Shaping a minibinder against glutaredoxin arsenate reductase

The starting design is a 68-residue minibinder whose three helices and loops rest against a loop-rich face of a bacterial glutaredoxin arsenate reductase. All structures and binding effects here are computed rather than measured, and may be mistaken.

Target: MTTTIKNILFICTGNSCRSIMAEAILARLGGGRYCAYSAGSHPAGVVNPNTLELLAAKGHDIAGFSSKSWDGFTNPGAVEMDLIITVCDNAAGEACPIWLGHPENAHWPFPDPAVFRGSADEIRAHYAQIYERIDARIQKFLDDVEDIEDAG

Starting binder: QPASSREAQLARWLRRMRELADAIHRIAAAQGLTEDGASREFWEELWRDNPELGREKESLLRAQKRLQ

Here is the predicted structure of the unmutated complex.
């Protein structure tokens, strides 16, 4: 009866690589059932151009991505999240904000692509590898949700 | 705007983003930091202490908004 769209917020430290990739992938794969967002605990203020170049090469519209503080998701009137997913290697800072609406939390760790050193081609390949791992994890998430709904 | 003009504007914007990112990475690397390793205070000070980079960042953010 009701069409409930789930709001999912991806968190990494800088909001410049992994969380941006996750936001883009979920926005593409979510089929109108999800709204994807991203933020950082310590945002750089710019999205990593290696991330932007990769996303453009994968056909994403990159104009909508920004590096921003998670504080904007705790202010009165902010969109309430249904699920918060941290995508860093370690659990993000222990001082997470108090989220509106008591969302569920998950931790999907991925390596930080920005620490990788190599030639330009090697860096591009590494960013692509991380993207594919995030894509596979989101696809698994969506498949799992669909299986639950079908069984119900 | 026409799709081809928007694509050209996005490509120019991305080139400028690359140039800005290279500049801030050099500053962070001089202090032994990666982008994900830097604190919020570091970023705030970086932009404050490098006003030309801060102006470029704000210009790029405005350009990005026009492309959305």
């Amino acid at each position: 009866m009701t069409t409930t769209i789930k709001n999912i917020l991806f968190i990494c430290t800088g909001n410049s690589c992994r969380s941006i990739m996750a936001e883009a992938i979920l926005a593409r794969l979510g089929g109108g059932r999800y709204c994807a967002y991203s933020a950082g605990s310590h945002p750089a203020g710019v999205v990593n151009p290696n991330t932007l170049e990769l996303l453009a090469a994968k056909g994403h519209d990159i104009a909508g991505f920004s590096s921003k503080s998670w504080d904007g998701f705790t202010n009165p009137g902010a969109v309430e999240m249904d699920l918060i997913i941290t995508v860093c290697d370690n659990a993000a800072g222990e001082a997470c904000p108090i989220w509106l609406g008591h969302p569920e939390n998950a931790h999907w760790p991925f390596p930080d692509p920005a620490v990788f050193r190599g030639s330009a081609d090697e860096i591009r390949a590494h960013y692509a590898q991380i993207y594919e791992r995030i894509d596979a994890r989101i696809q698994k998430f969506l498949d799992d949700v669909e299986d639950i709904e079908d069984a119900g | 705007q026409p799709a081809s003009s928007r694509e050209a504007q996005l490509a120019r914007w991305l080139r400028r983003m690359r140039e800005l990112a290279d500049a801030i990475h050099r500053i962070a690397a001089a202090q032994g930091l990666t982008e994900d390793g830097a604190s919020r205070e570091f970023w705030e000070e970086l932009w404050r202490d490098n006003p030309e980079l801060g102006r470029e960042k704000e210009s790029l953010l405005r350009a990005q908004k026009r492309l959305q």

The binder's first helix lies along target P49, L52 and E53, and the following loop reaches target S16, R18 and D112. The second helix meets target P43 and A44, while the third helix and the tail form hydrogen bonds with the target backbone around A63. Each candidate is made from the baseline, the best design so far, and its replacements are kept only if it becomes the new baseline.

What happens with R40→K and Q68→F, when binder R40 bonds to target S41 and D71, and Q68 to the backbone of target A63? The modelled interaction gets much weaker. K40 only grazes target H42, and F68 touches A63 without a hydrogen bond. Lost polar contacts are a likely cause, though neither replacement can be singled out.

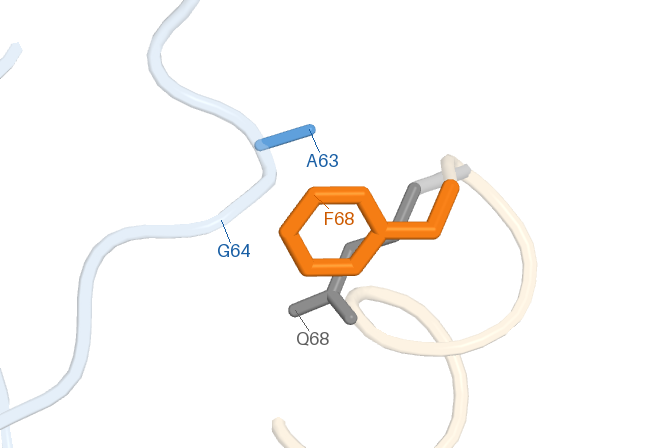
Q68→F beside target A63 and G64, with the old side chain gray, the new one orange and target residues blue. The close-ups each come from a single predicted structure, whose polar contacts are dashed; some don't hold up in repeat predictions, and the text doesn't count them.

How does H25→R fare, at a first-helix position that just brushes target N48? The modelled interaction stays about the same, and the baseline stands. Arginine finds no lasting partner, which suggests that this position contributes little.

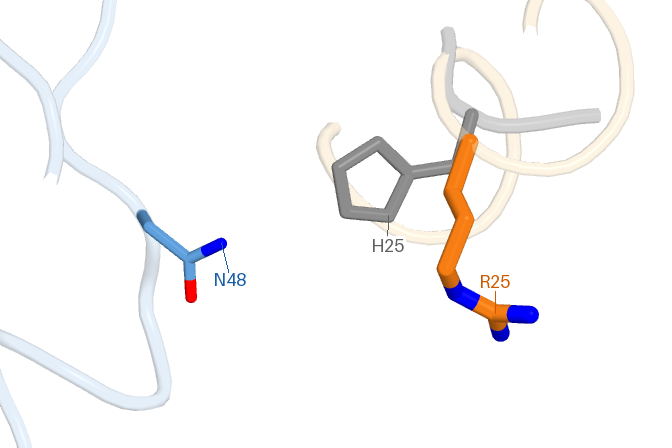
H25→R near target N48.

What about M17→L, where the first helix's methionine lightly touches target V46, V47, P49 and L52? The modelled interaction gets stronger, and this candidate becomes the baseline. Leucine settles against V46 and P49, and binder L14 also reaches P49. A branched, less flexible side chain probably fits this hydrophobic patch more snugly.

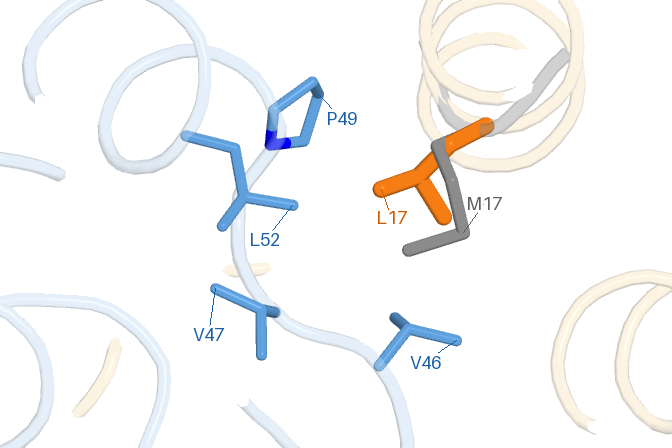
M17→L among target V46, V47, P49 and L52.

Binder T34 rests on target V115, and Q64 hydrogen-bonds to the backbone of target A63 and F65, so what follows from T34→Q with Q64→V? The modelled interaction weakens. The binder sits differently, with Q34 skimming target R117 and V64 against target I62. Valine's side chain cannot make glutamine's hydrogen bonds, which may be part of the cost.

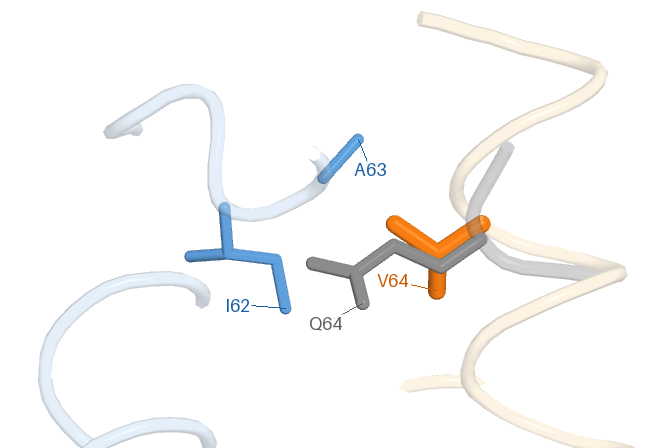
Q64→V with target I62 and A63, the old binder overlaid on the new pose.

What does L14→V do, where the first helix's leucine spans target P49, L52 and E53? It weakens the modelled interaction. Valine keeps only E53, so although it is also hydrophobic, it seems too short to cover the patch.

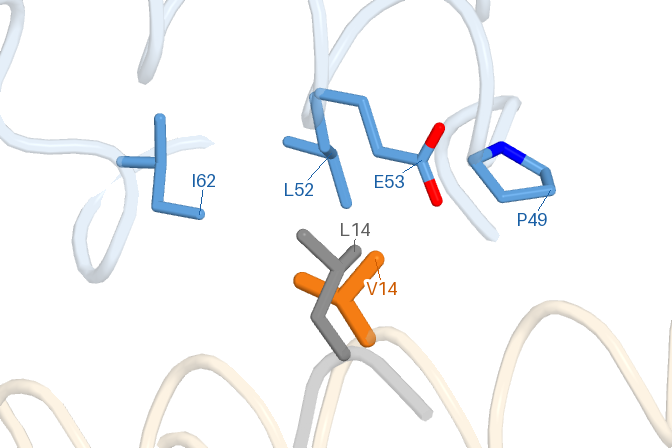
L14→V facing target P49, L52, E53 and I62.

With binder L17 lying against target V46 and P49, what comes of L17→Y? The modelled interaction is essentially unchanged, so leucine stays. Tyrosine touches target V46 and L52 and hydrogen-bonds to the backbone of V47, but binder R6 loses its salt bridge to target D61. Gains and losses plausibly cancel.

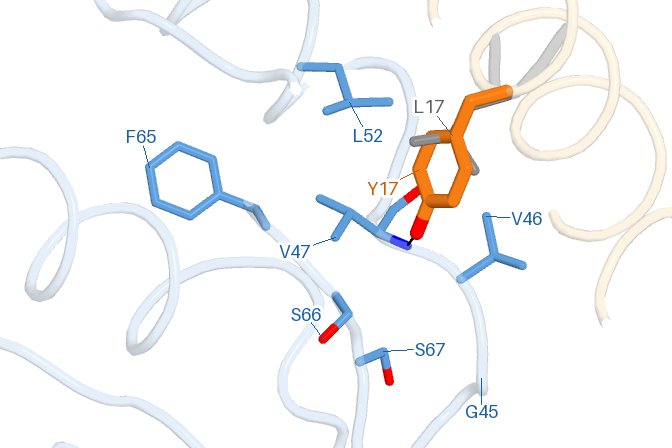
L17→Y near target V46, V47 and L52, the old binder overlaid on the new pose.

How do S39→A and R40→F fare, given that binder S39 brushes target H42 and R40 bonds to target S41, S69 and D71? The modelled interaction gets weaker. Neither new residue holds a contact, and binder D36 loses its salt bridge to target R18. Phenylalanine probably suits these polar partners poorly, though alanine may share the blame.

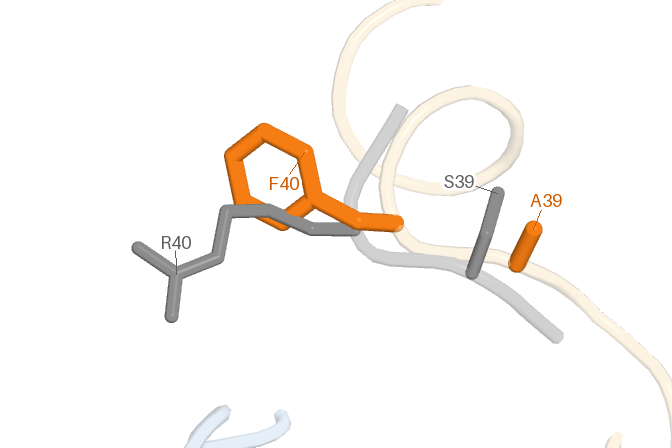
R40→F and S39→A, the old binder overlaid on the new pose.

What is the effect of K57→T, where the third helix's lysine leans on target V46? A much weaker modelled interaction results. Threonine has no lasting contact, the binder shifts, and its first helix trades partners. Lysine's long hydrocarbon stem may act as a prop that threonine cannot supply.

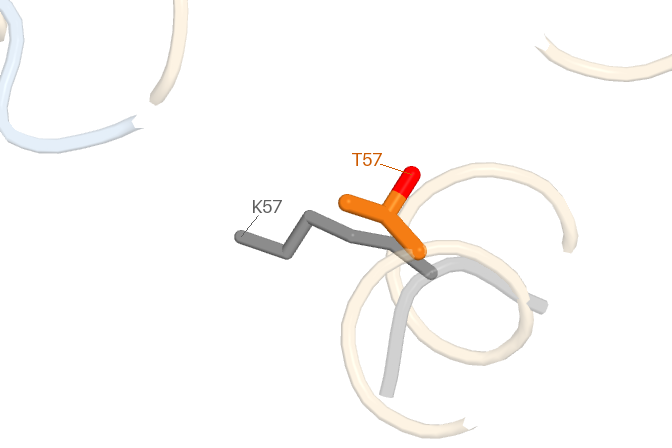
K57→T, the old binder overlaid on the new pose.

In the second helix, W43 lies against target A44, so what does W43→A bring? The modelled interaction becomes weaker. Alanine does not reach the target, and binder T34 comes away from target V115. The large ring may help seat the nearby loop.

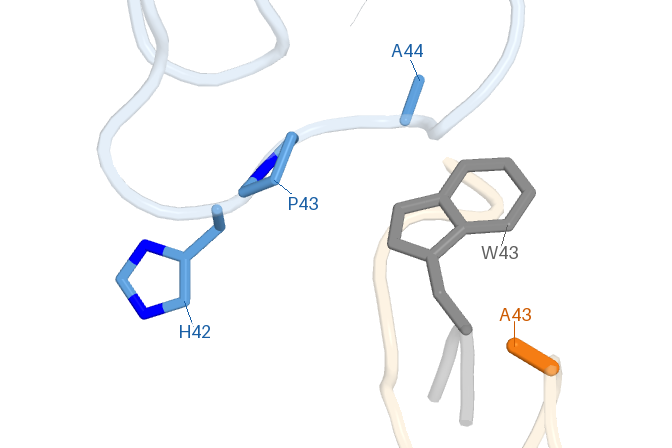
W43→A beside target H42, P43 and A44.

What about E35→I in the binder's loop, where glutamate bonds to the backbone of target S16 and C17 and pairs with target R18, close to the acidic D112? This weakens the modelled interaction. Isoleucine finds no stable partner. Backbone NH groups and an arginine make a natural site for a negative charge, which likely explains the loss.

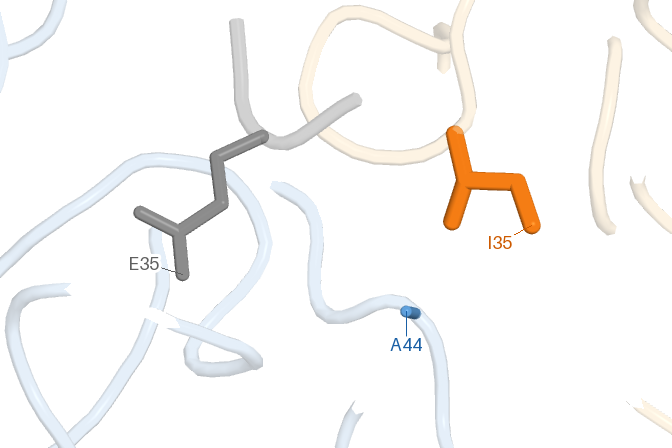
E35→I with target A44, the old binder overlaid on the new pose.

What follows from L17→M and Q68→R, with binder L17 on target V46 and P49, and Q68 on target A63 and G64? The modelled interaction gets weaker. R68 preserves glutamine's contacts, including the backbone hydrogen bond, while M17 lets go of P49. The earlier comparison at position 17 points to methionine as a likely cause.

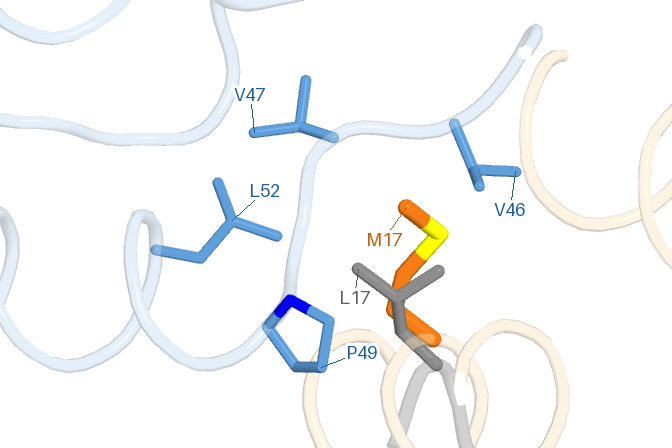
L17→M among target V46, V47, P49 and L52.

Early in the first helix, R6 forms a salt bridge with target D61, so how does R6→N fare? The modelled interaction comes out weaker. Asparagine makes no lasting contact, presumably because it lacks both the reach and the charge.

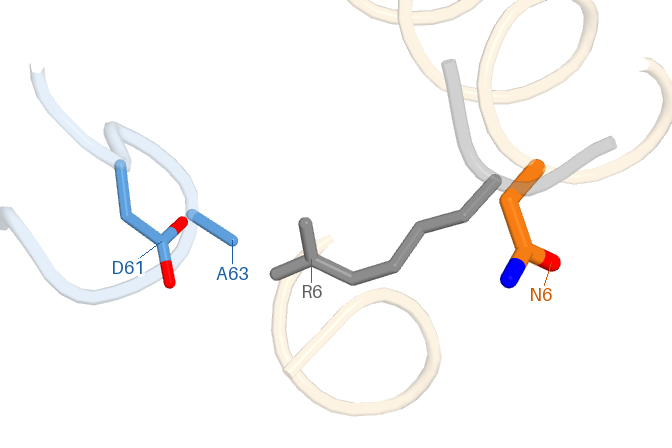
R6→N near target D61 and A63.

What happens with D36→E and K65→R, when binder D36 contacts target T13 and R18 near the acidic D89 and D112, and K65 has no steady partner? The modelled interaction gets stronger, and both replacements join L17 in the baseline. E36 keeps the salt bridge to target R18 and hydrogen-bonds to the backbone of S16 and C17, while R65 stays free. The longer acid may place its charge better and ease repulsion, though its effect is not tested alone.

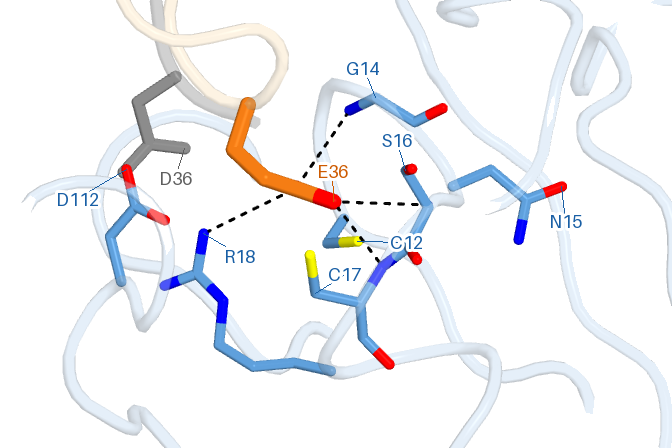
D36→E beside target S16, C17, R18 and D112.

Binder L10 now touches target I62 and R40 touches target H42, so what do L10→P and R40→E do? They make the modelled interaction much weaker. Both contacts vanish, as does binder R6's salt bridge. Proline may distort the first helix, and the charge reversal may add to the cost.

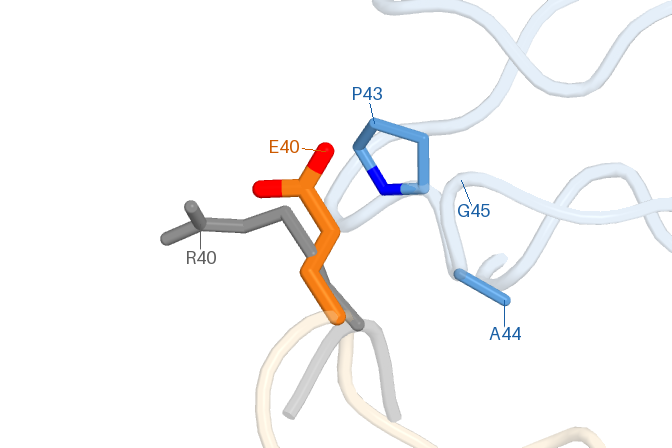
R40→E with target P43, A44 and G45, the old binder overlaid on the new pose.

What of Q64→A with L67→D in the third helix, where Q64 bonds to the target backbone and L67 skims target A63? The modelled interaction weakens greatly. The binder takes another pose, with A64 against target I62 and D67 out of contact. Losing glutamine's hydrogen bonds may unmoor this end, although the aspartate could also matter.

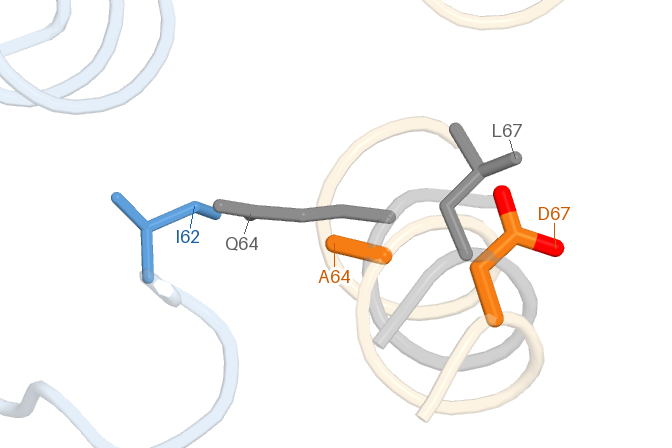
Q64→A and L67→D with target I62, the old binder overlaid on the new pose.

And if those same residues beside target A63 undergo Q64→W and L67→R? Again the modelled interaction is much weaker. In a changed pose, W64 touches target A56, D61, I62 and A63 and hydrogen-bonds to D61, while R67 has no steady partner. Broad new contact apparently cannot make up for the original arrangement.

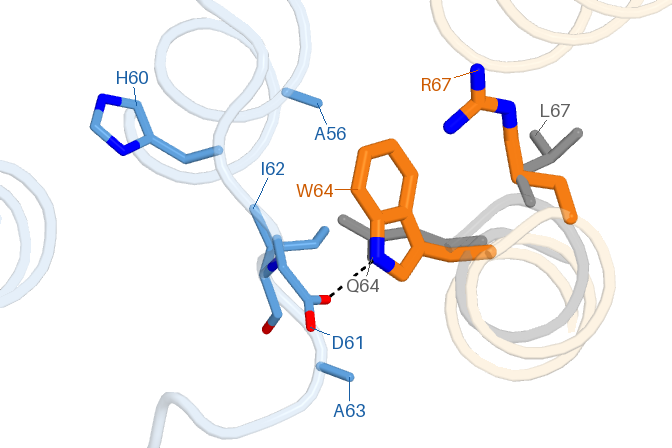
Q64→W and L67→R near target A56, D61, I62 and A63, the old binder overlaid on the new pose.

How does W43→I fare in place of the ring that rests on target A44? The modelled interaction gets far weaker. Isoleucine only brushes target P43 and A44, and the binder's loop loses hydrogen bonds to target N48 and S16. This again suggests that tryptophan supports the loop, but the contacts do not clearly explain why isoleucine costs so much.

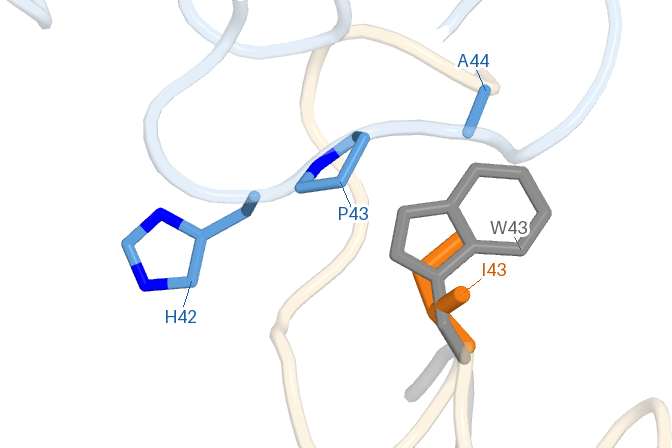
W43→I beside target H42, P43 and A44.

What does R18→K do in the binder, whose arginine touches target P49, hydrogen-bonds to N50 and pairs with E53? It leaves the modelled interaction much weaker. Lysine keeps P49 and the salt bridge but loses N50, and binder E35 loses its bond to target N48. Charge alone seems insufficient without arginine's wider array of hydrogen-bond donors.

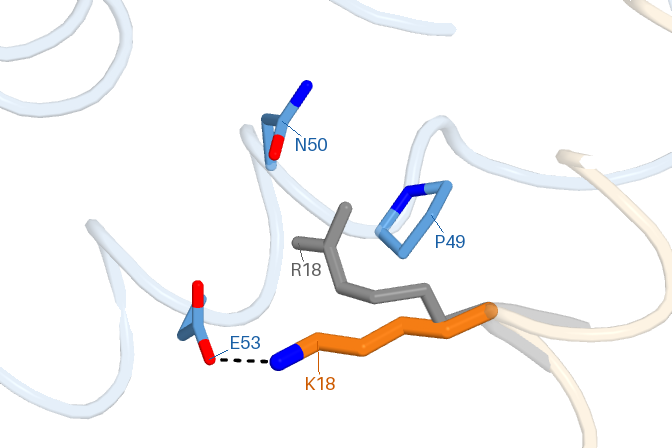
Binder R18→K facing target P49, N50 and E53.

The best design overall carries M17→L, D36→E and K65→R. Its modelled interaction is much stronger than the starting design's, and its interface is predicted with confidence.

Final binder: QPASSREAQLARWLRRLRELADAIHRIAAAQGLTEEGASREFWEELWRDNPELGREKESLLRAQRRLQ

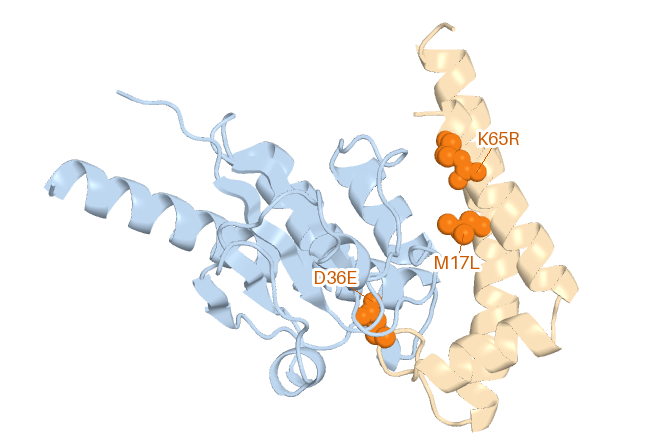
The final complex, with the target pale blue, the binder pale orange and side chains that differ from the start as orange spheres.

The predictions favor a first helix that covers target V46, P49 and L52 with sizeable hydrophobic side chains: leucine at binder positions 14 and 17, with tyrosine about as good at 17. Around that patch they favor arginine at binder position 6 for target D61, and at 18 for target N50 and E53. In the binder's loop they favor glutamates at 35 and 36, facing the region around target S16, C17 and R18.

Binder W43 and K57 appear to supply needed bulk and reach at target A44 and V46. Keeping binder R40 and the backbone-bonding Q64 is also favored, though that evidence comes only from paired replacements. The predictions argue against shortening these side chains, trading their polar groups for hydrophobic ones or, more tentatively, putting proline in the first helix.